# Design review of an antibody Fv against a bacterial plasmid stabilization protein

The starting design was an antibody Fv that sat on its target, a bacterial plasmid stabilization protein, through its heavy chain. All structures and outcomes described here were computed rather than measured, and real binding may differ from these predictions.

Target sequence: MKVVFLNSFKKDLQRLTNAKLKQQIKEVIIAAENAQNINKLNGIKKMKGHPFAYRIRIGDYRLGFYLDENTIVMTRLLKRSDIYKVFP

Starting design: VH: QITLKESGPTLVKPTQTLTLTCTVSGFPLAYANINWIRQPPGKALEWLGVIWLEGDKRYNAAFMSRLTITKDNSKNQVVLTMNNMDPVDTATYYCARSPADPDRGYLQYWGQGTLVTVSS VL: DIQMTQSPSSLSASVGDRVTITCKASQDISNKLAWYQQKPGKAPKLLIYDASTRRTGVPDRFSGSGYGTDFTFTISSLQPEDIATYFCQQSNSFPYTFGQGTKLEIK

A model of the two together, with the target as the first chain:
Amino acid sequence: MKVVFLNSFKKDLQRLTNAKLKQQIKEVIIAAENAQNINKLNGIKKMKGHPFAYRIRIGDYRLGFYLDENTIVMTRLLKRSDIYKVFP
Amino acid sequence: QITLKESGPTLVKPTQTLTLTCTVSGFPLAYANINWIRQPPGKALEWLGVIWLEGDKRYNAAFMSRLTITKDNSKNQVVLTMNNMDPVDTATYYCARSPADPDRGYLQYWGQGTLVTVSS
Amino acid sequence: DIQMTQSPSSLSASVGDRVTITCKASQDISNKLAWYQQKPGKAPKLLIYDASTRRTGVPDRFSGSGYGTDFTFTISSLQPEDIATYFCQQSNSFPYTFGQGTKLEIK
């Protein structure tokens, strides 16, 4: 699937210092690029009450994105405790 | 339900500046690409420009000298400004959403359009 | 700018007929072609994108084909509700450009 990165996501990613976590996120992005549909992504969940909004669980972190047809719009990458204050 | 709606003046005098607002709902504007298109009476559609989700813009060169597209994500609004209006600019003006992928320019959702007449 | 030339400019057909509309680009646009339906007083509605991909919810009787410069839009069995003007649009190069439209009427 096509993947587009928002500046908010890029900033969230730049703030990370944990190399293991960065490698896990890279693997999730590669899996998303190679997937035929979002149902193939591990740890995915649709956000209740928010059309087109999804999140992927990565340890204590959540990767929030919007789905625009066949395009994944990577939006936020924050801890579980923080992400739902700003995403969706 | 995804909607777009154009609003603004329906009558403009020659040389005046047109300002149109596209109000969107059913999706966050911050994650969408919004195009402006016009249709002169009985003529083909003309693409005016796009503002991409990150705020970058592209204008049709034929209108670039008098055209500005801006957006306010917090208000879910995209604004078209066109300077120095002429009677030939009389058209129905539409805003429309294109895919988040910038390599795709087909228009998924359209507003209802607003007729703008330019006459003395 | 890429010119989009549609044929025919108008067309009269009976319910149940196969209708074919063509669109020719002045230069190669790959598969970057869309087809729209526009009814009087209404905004265009996207039917086909990427030359041949039917949008979700668009009836099976609508189809598109082509690559490069020559594109075809087909209604396999015309219905009364298909009265409209049909436009092609290229999105390969800026500015995006549209065909002049084909007005479809029922006999």
């Amino acid at each position: 699937m096509k993947v587009v990165f928002l500046n908010s996501f890029k900033k969230d990613l730049q703030r990370l210092t944990n190399a293991k976590l960065k490698q896990q996120i890279k693997e999730v992005i590669i899996a998303a690029e190679n997937a035929q549909n979002i149902n193939k992504l591990n740890g995915i969940k649709k956000m209740k009450g928010h059309p087109f909004a999804y999140r992927i669980r990565i340890g204590d972190y959540r990767l929030g994105f919007y789905l625009d047809e066949n395009t994944i719009v990577m939006t936020r990458l924050l801890k579980r405790s923080d992400i739902y204050k700003v995403f969706p | 339900q995804i909607t777009l709606k154009e609003s603004g003046p329906t009558l403009v005098k020659p040389t005046q500046t047109l300002t149109l607002t596209c109000t969107v709902s059913g999706f966050p504007l911050a994650y969408a690409n919004i195009n402006w298109i016009r249709q002169p009476p009985g003529k083909a559609l003309e693409w005016l420009g796009v503002i991409w989700l990150e705020g970058d813009k592209r204008y049709n060169a034929a209108f670039m000298s008098r055209l500005t597209i801006t957006k306010d994500n917090s208000k879910n609004q995209v604004v078209l400004t066109m300077n120095n209006m002429d009677p030939v600019d009389t058209a129905t003006y539409y805003c429309a959403r294109s895919p988040a992928d910038p390599d795709r320019g087909y228009l998924q959702y359209w507003g209802q359009g607003t007729l703008v007449t330019v006459s003395s | 700018d890429i010119q989009m030339t549609q044929s025919p400019s108008s067309l009269s057909a009976s319910v149940g007929d196969r209708v074919t509309i063509t669109c020719k680009a002045s230069q190669d646009i790959s598969n970057k072609l869309a087809w729209y339906q526009q009814k009087p007083g209404k905004a265009p509605k996207l039917l086909i994108y990427d030359a041949s991909t039917r949008r979700t919810g668009v009836p099976d009787r609508f189809s598109g084909s082509g690559y490069g410069t020559d594109f075809t839009f087909t209604i396999s069995s015309l219905q009364p509700e298909d009265i409209a003007t049909y436009f092609c649009q290229q999105s390969n190069s800026f500015p995006y450009t549209f065909g002049q439209g084909t007005k479809l009427e029922i006999k």

Numbering is sequential along each chain and does not follow an antibody scheme.

Heavy-chain Ile2, in the framework, rested on target Phe52. In CDR-H1, Pro28 lay against target Tyr66, while Tyr31 covered target Leu6, Tyr66 and Thr75. CDR-H2 placed Leu53 and Glu54 against target Leu6, with Glu54 also hydrogen bonding to target Asn7.

CDR-H3 faced the charged part of the site. Its Asp101 and Asp103 formed salt bridges with target Lys2, and its Arg97 formed one with target Asp68. Hydrogen bonds ran from the backbone of heavy-chain Ala100 to target Asp68, from heavy-chain Tyr106 to target Glu69, and from heavy-chain Gln108 to both acids.

## 1. Heavy-chain E54R

E54R, in CDR-H2, was predicted to be harmful. The glutamate had leaned on target Leu6 and Asn7, hydrogen bonding to both the backbone and the side chain of Asn7. With arginine, the Fv could not be placed reliably. A carboxylate accepts hydrogen bonds whereas arginine donates them, so the longer, positive side chain probably could not take over that role.

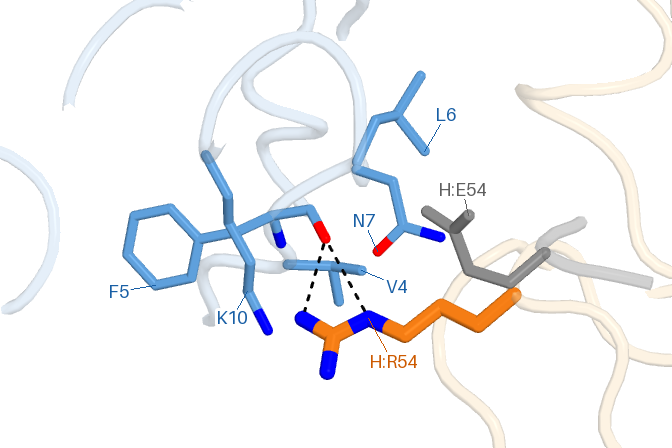
Heavy-chain E54R, with the old side chain in gray, the new one in orange, and target residues including Leu6, Asn7 and Lys10 in blue. Throughout, dashed lines are the polar contacts of just the one model drawn; the text goes by what most predictions agree on, which may be fewer bonds.

## 2. Heavy-chain E54L

The E54L mutant also came out behind in the prediction, and the starting Fv remained the working design. Again no dependable binding arrangement emerged. Leucine could in principle offer a nonpolar surface to target Leu6, but its side chain cannot hydrogen bond with target Asn7. Taken with the arginine result, this suggested that the position depended on the acceptor oxygens of glutamate.

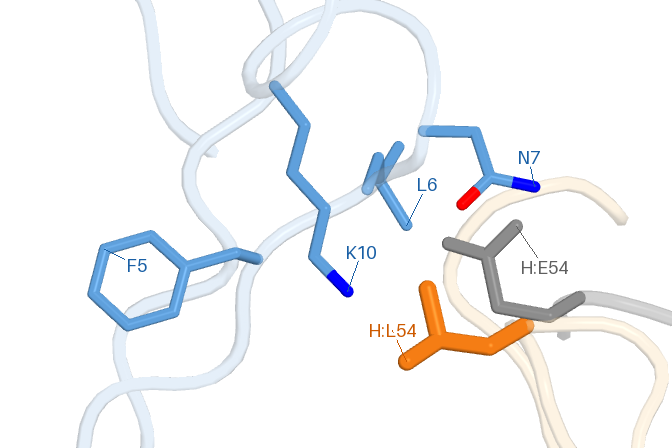
Heavy-chain E54L with target Phe5, Leu6, Asn7 and Lys10.

## 3. Heavy-chain Y31I

With Y31I, in CDR-H1, the modelled interface improved greatly, and this mutant became the working design. Tyrosine had touched target Leu6, Tyr66 and Thr75. Isoleucine kept Tyr66, gave up the others and reached target Val73. Tyr66 and Val73 both lie in strands, and a compact, branched hydrocarbon plausibly fitted their nonpolar surface more closely than a long aromatic side chain with a polar tip.

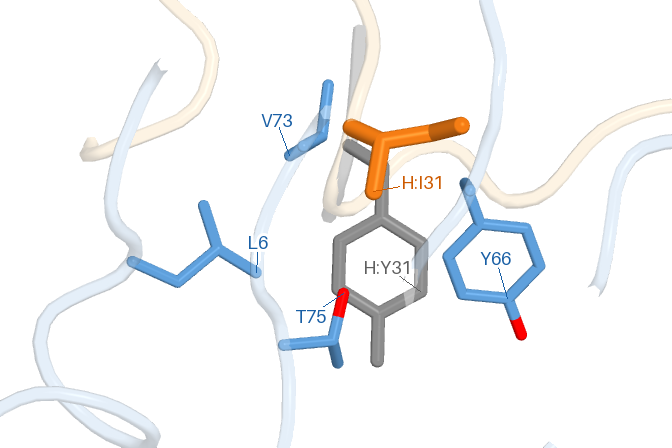
Heavy-chain Y31I with target Leu6, Tyr66, Val73 and Thr75.

## 4. Heavy-chain Y106P

Y106P, in CDR-H3, made the Fv less likely to bind, by the model, and was dropped. The tyrosine's hydrogen bond to Glu69, in a target loop, disappeared, and proline made no lasting contact in its place. The unreplaced bond may explain the setback, although proline could also have constrained the CDR backbone unfavorably.

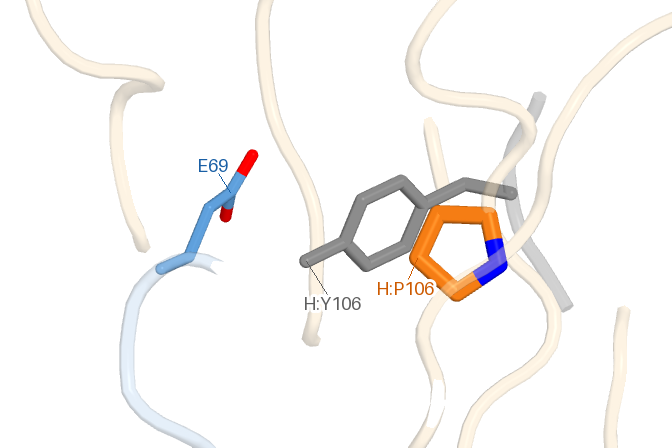
Heavy-chain Y106P with target Glu69.

## 5. Heavy-chain Y106N

Y106N was predicted to be harmless but offered no gain, so the working design kept its tyrosine. Like proline, asparagine lost the hydrogen bond to target Glu69 and had no consistent contact of its own. This time, however, light-chain Arg55 formed a salt bridge with Glu69. That may have compensated, which would mean that Glu69 could be served by more than one binder position.

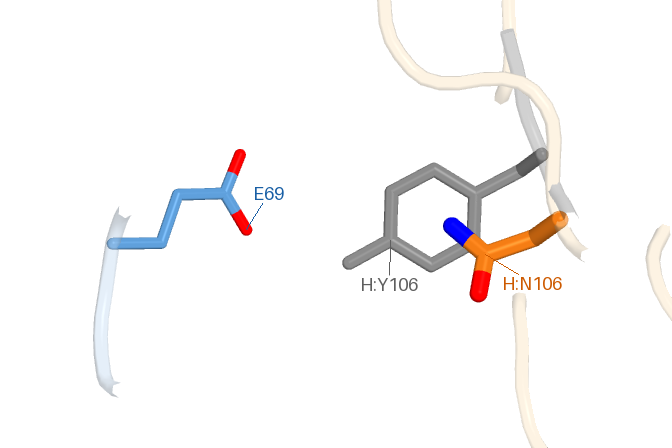
Heavy-chain Y106N with target Glu69.

## 6. Heavy-chain P99E

The P99E mutant was expected to be a much weaker binder and was set aside. This CDR-H3 proline had only grazed target Asp68 and Glu69, yet with glutamate the placement of the whole Fv became uncertain. A new negative charge beside those acids would probably be repelled, and removing proline may also have loosened the loop. This edit could not separate the two effects.

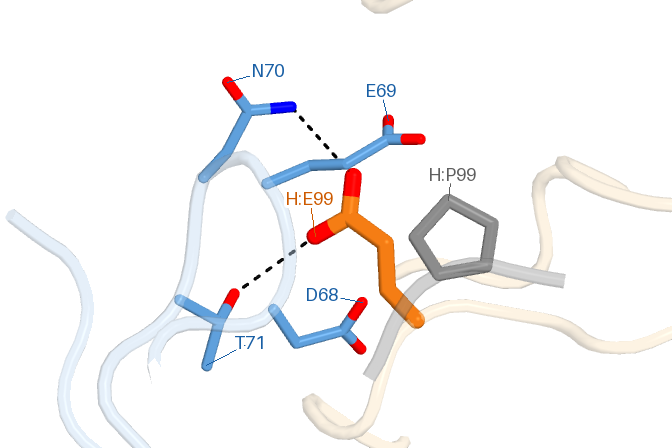
Heavy-chain P99E with target Asp68, Glu69, Asn70 and Thr71.

## 7. Heavy-chain Q108R

Q108R, in CDR-H3, came out ahead in the prediction and was kept, making the working design Y31I+Q108R. In the Y31I background, the glutamine had hydrogen bonded to target Glu69. Arginine lay against that residue and formed a salt bridge with it, while heavy-chain Tyr106 also settled against Glu69. Pairing the acid with a positive charge and enclosing it more closely likely accounted for the gain.

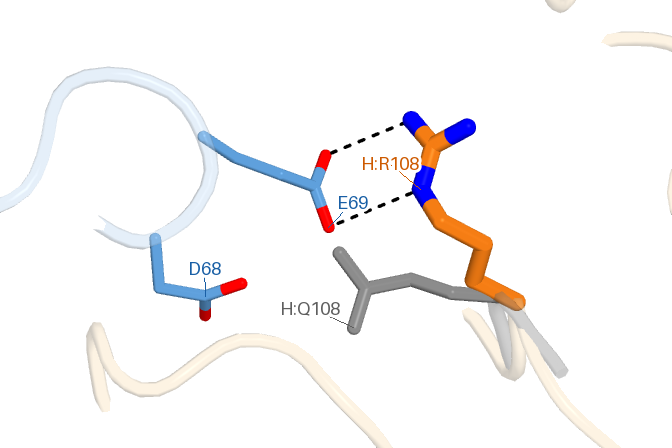
Heavy-chain Q108R with target Asp68 and Glu69.

## 8. Heavy-chain I31A

The modelled interface deteriorated with I31A, so isoleucine stayed. Alanine still touched target Tyr66 and Val73, and the identity of its partners therefore did not explain the result. A reasonable inference was that a lone methyl group buried less of the same nonpolar patch.

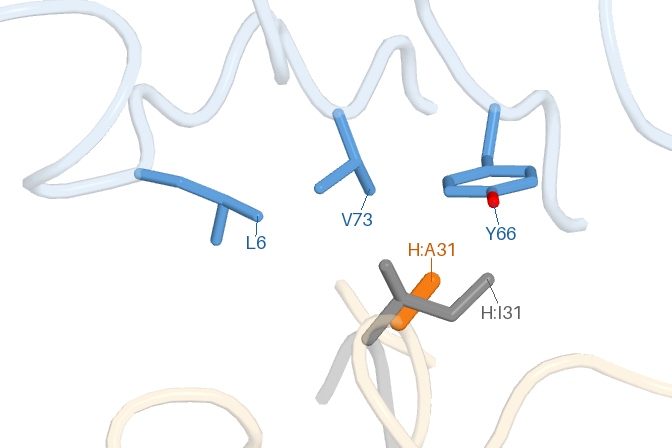
Heavy-chain I31A with target Leu6, Tyr66 and Val73.

## 9. Heavy-chain Y106I

Y106I was predicted to be harmful and was not carried forward. By now the tyrosine both hydrogen bonded to target Glu69 and rested against it, and isoleucine did neither. Heavy-chain Arg108 gained a salt bridge with target Asp68, but this apparently did not cover the loss. Unlike the bridge that appeared with Y106N, it gave Glu69 no new partner.

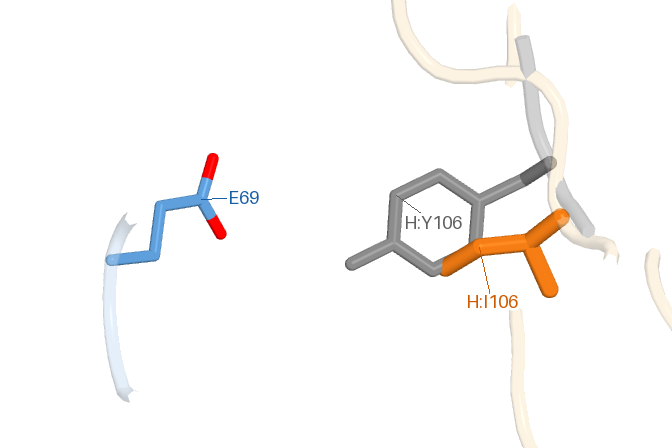
Heavy-chain Y106I with target Glu69.

## 10. Heavy-chain A100P

A100P, in CDR-H3, fell behind the working design in the prediction. Alanine had sat against target Asp68 and hydrogen bonded to it through the backbone. Proline spread across target Asp68, Glu69, Thr71 and Val73, and heavy-chain Arg104 gained a hydrogen bond to the Glu69 backbone, but the bond to Asp68 was gone. Proline has no amide hydrogen to donate, and that loss seemed to outweigh the broader contact.

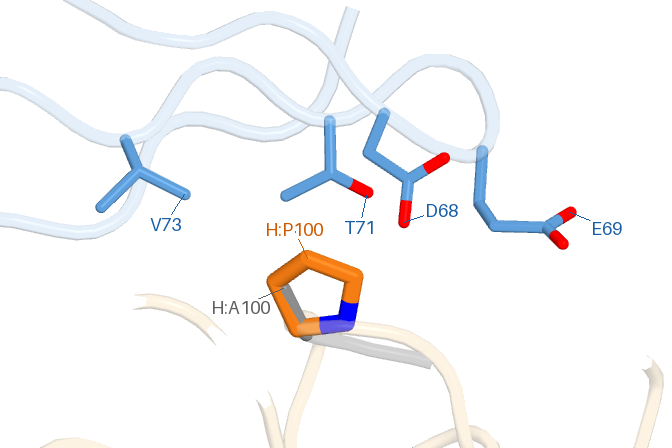
Heavy-chain A100P with target Asp68, Glu69, Thr71 and Val73.

## 11. Heavy-chain G26Y

By the model, the G26Y mutant was less likely to bind, and glycine was retained. Either residue at this CDR-H1 position only skimmed target Phe52. Heavy-chain Phe27 and Pro28 gained contact with Phe52 in the mutant, so the contacts did not account for the decline. Glycine may have allowed a backbone shape that suited tyrosine poorly.

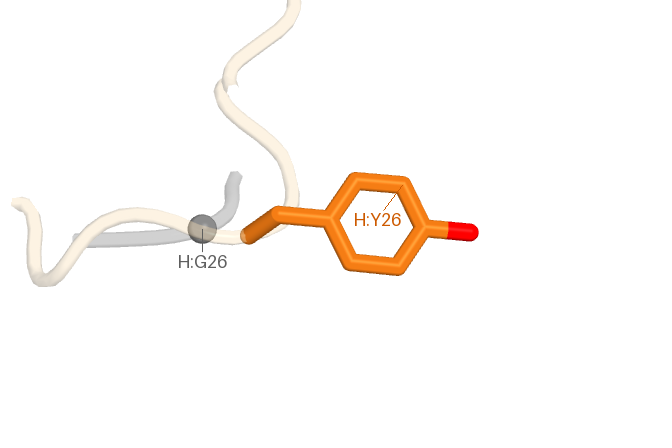
Heavy-chain G26Y, with no target residue near enough to be drawn.

## 12. Heavy-chain A100Y

A100Y was predicted to be very harmful and was discarded. Where alanine had held close to target Asp68 with a backbone hydrogen bond, tyrosine left the complex without a trustworthy arrangement. Its ring was probably too large for such a close approach. With the proline result, this pointed to a need for both a small side chain and a free backbone amide.

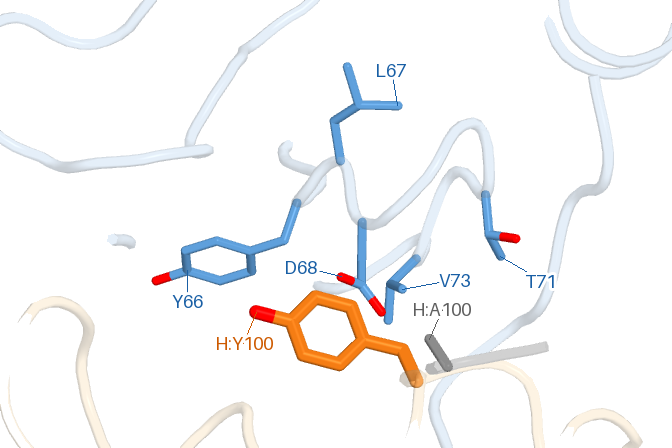
Heavy-chain A100Y with target Tyr66, Leu67, Asp68, Thr71 and Val73.

## 13. Heavy-chain R97K

The R97K mutant was expected to be a stronger binder, and the working design became Y31I+R97K+Q108R. Lysine preserved the salt bridge from this CDR-H3 position to target Asp68, and the new contacts arose elsewhere. Heavy-chain Phe27 came to rest on target Phe52 and Asp68, and heavy-chain Arg104 hydrogen bonded to the backbone of target Glu69. The smaller charged group of lysine may have let the neighboring loops settle closer.

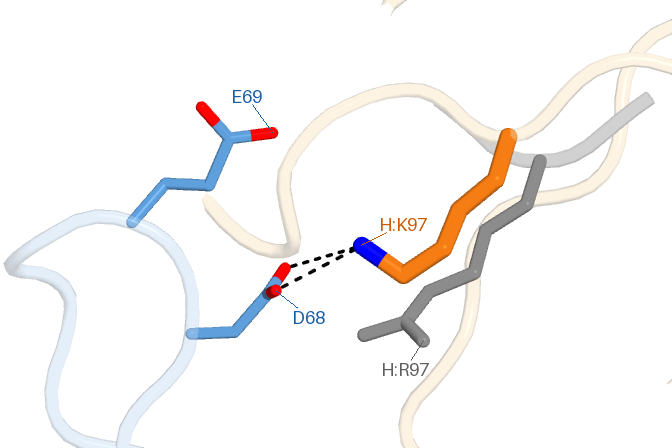
Heavy-chain R97K with target Asp68 and Glu69.

## 14. Heavy-chain I31N

With I31N the modelled interface deteriorated sharply, and the edit was not kept. Asparagine stayed on target Tyr66 but lost target Val73, and a hydrogen bond gained between heavy-chain Glu54 and target Asn7 did not rescue it. Asparagine is not much smaller than isoleucine, so the likely problem was a polar amide shedding water to face a largely nonpolar surface.

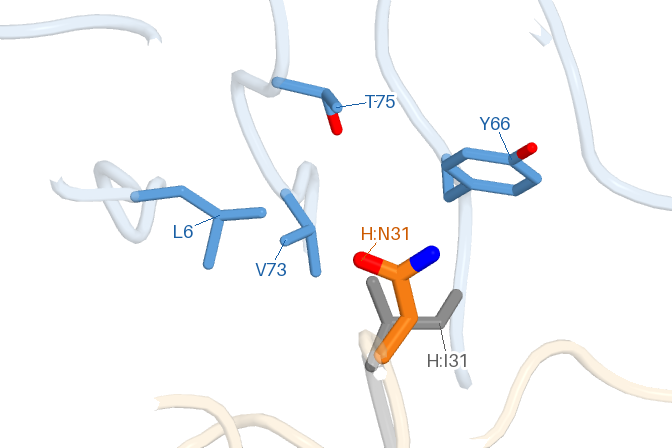
Heavy-chain I31N with target Leu6, Tyr66, Val73 and Thr75.

## 15. Heavy-chain L53S

L53S, in CDR-H2, came out about level in the prediction, leaving the working design unchanged. Leucine had lain against target Leu6 and Val73, whereas serine only brushed Leu6. The hydrogen bond from heavy-chain Arg104 to the target Glu69 backbone also vanished. The contacts did not explain why these losses were tolerated, though they may simply have contributed little.

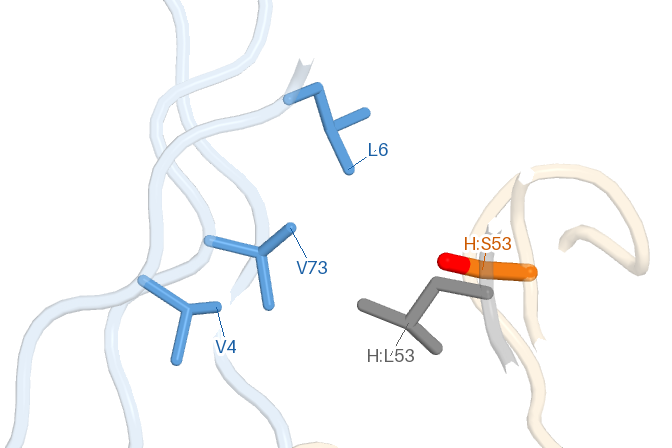
Heavy-chain L53S with target Val4, Leu6 and Val73.

## The final design

The best design overall carried heavy-chain Y31I+R97K+Q108R. It came out far ahead of the starting Fv in the prediction, and its interface was modelled with confidence.

Final design: VH: QITLKESGPTLVKPTQTLTLTCTVSGFPLAIANINWIRQPPGKALEWLGVIWLEGDKRYNAAFMSRLTITKDNSKNQVVLTMNNMDPVDTATYYCAKSPADPDRGYLRYWGQGTLVTVSS VL: DIQMTQSPSSLSASVGDRVTITCKASQDISNKLAWYQQKPGKAPKLLIYDASTRRTGVPDRFSGSGYGTDFTFTISSLQPEDIATYFCQQSNSFPYTFGQGTKLEIK

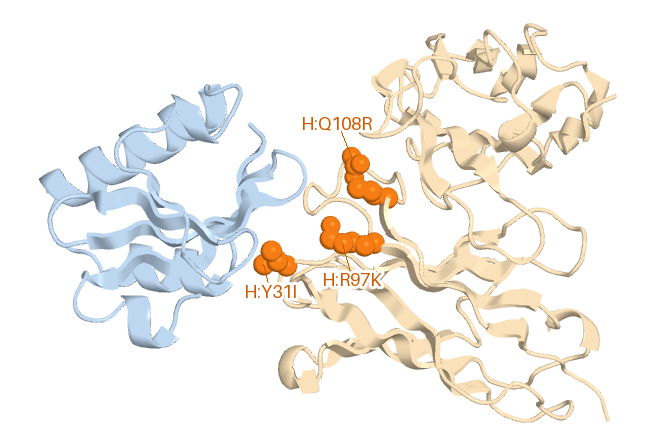
The whole final complex, with the target in pale blue, the binder in pale orange, and the side chains that differ from the start as orange spheres.

## What this target wants from a binder

The predictions favored a medium-sized, branched hydrophobic side chain against target Tyr66 and Val73. Isoleucine at heavy-chain position 31 gave the largest gain, while alanine did worse there, and tyrosine and asparagine much worse.

Around target Asp68 and Glu69, they favored positive charge and hydrogen bond donors: heavy-chain Lys97 for Asp68, and heavy-chain Arg108 and Tyr106 for Glu69. Replacing that tyrosine was tolerated only with asparagine, when light-chain Arg55 took up Glu69. They also favored keeping heavy-chain Pro99 and Ala100, the latter small and able to bond through its backbone.

Acidic binder residues suited other parts of the site, with heavy-chain Glu54 at target Asn7 and heavy-chain Asp103 at target Lys2, although Asp103 was never varied. Heavy-chain position 53 appeared more forgiving, accepting serine as well as leucine.

On the heavy chain, the predictions argued against an acid at 99, bulk or proline at 100, proline or isoleucine at 106, arginine or leucine at 54, and tyrosine in place of Gly26. Extra contacts alone did not ensure a better modelled interface, particularly when they came at the cost of an existing hydrogen bond.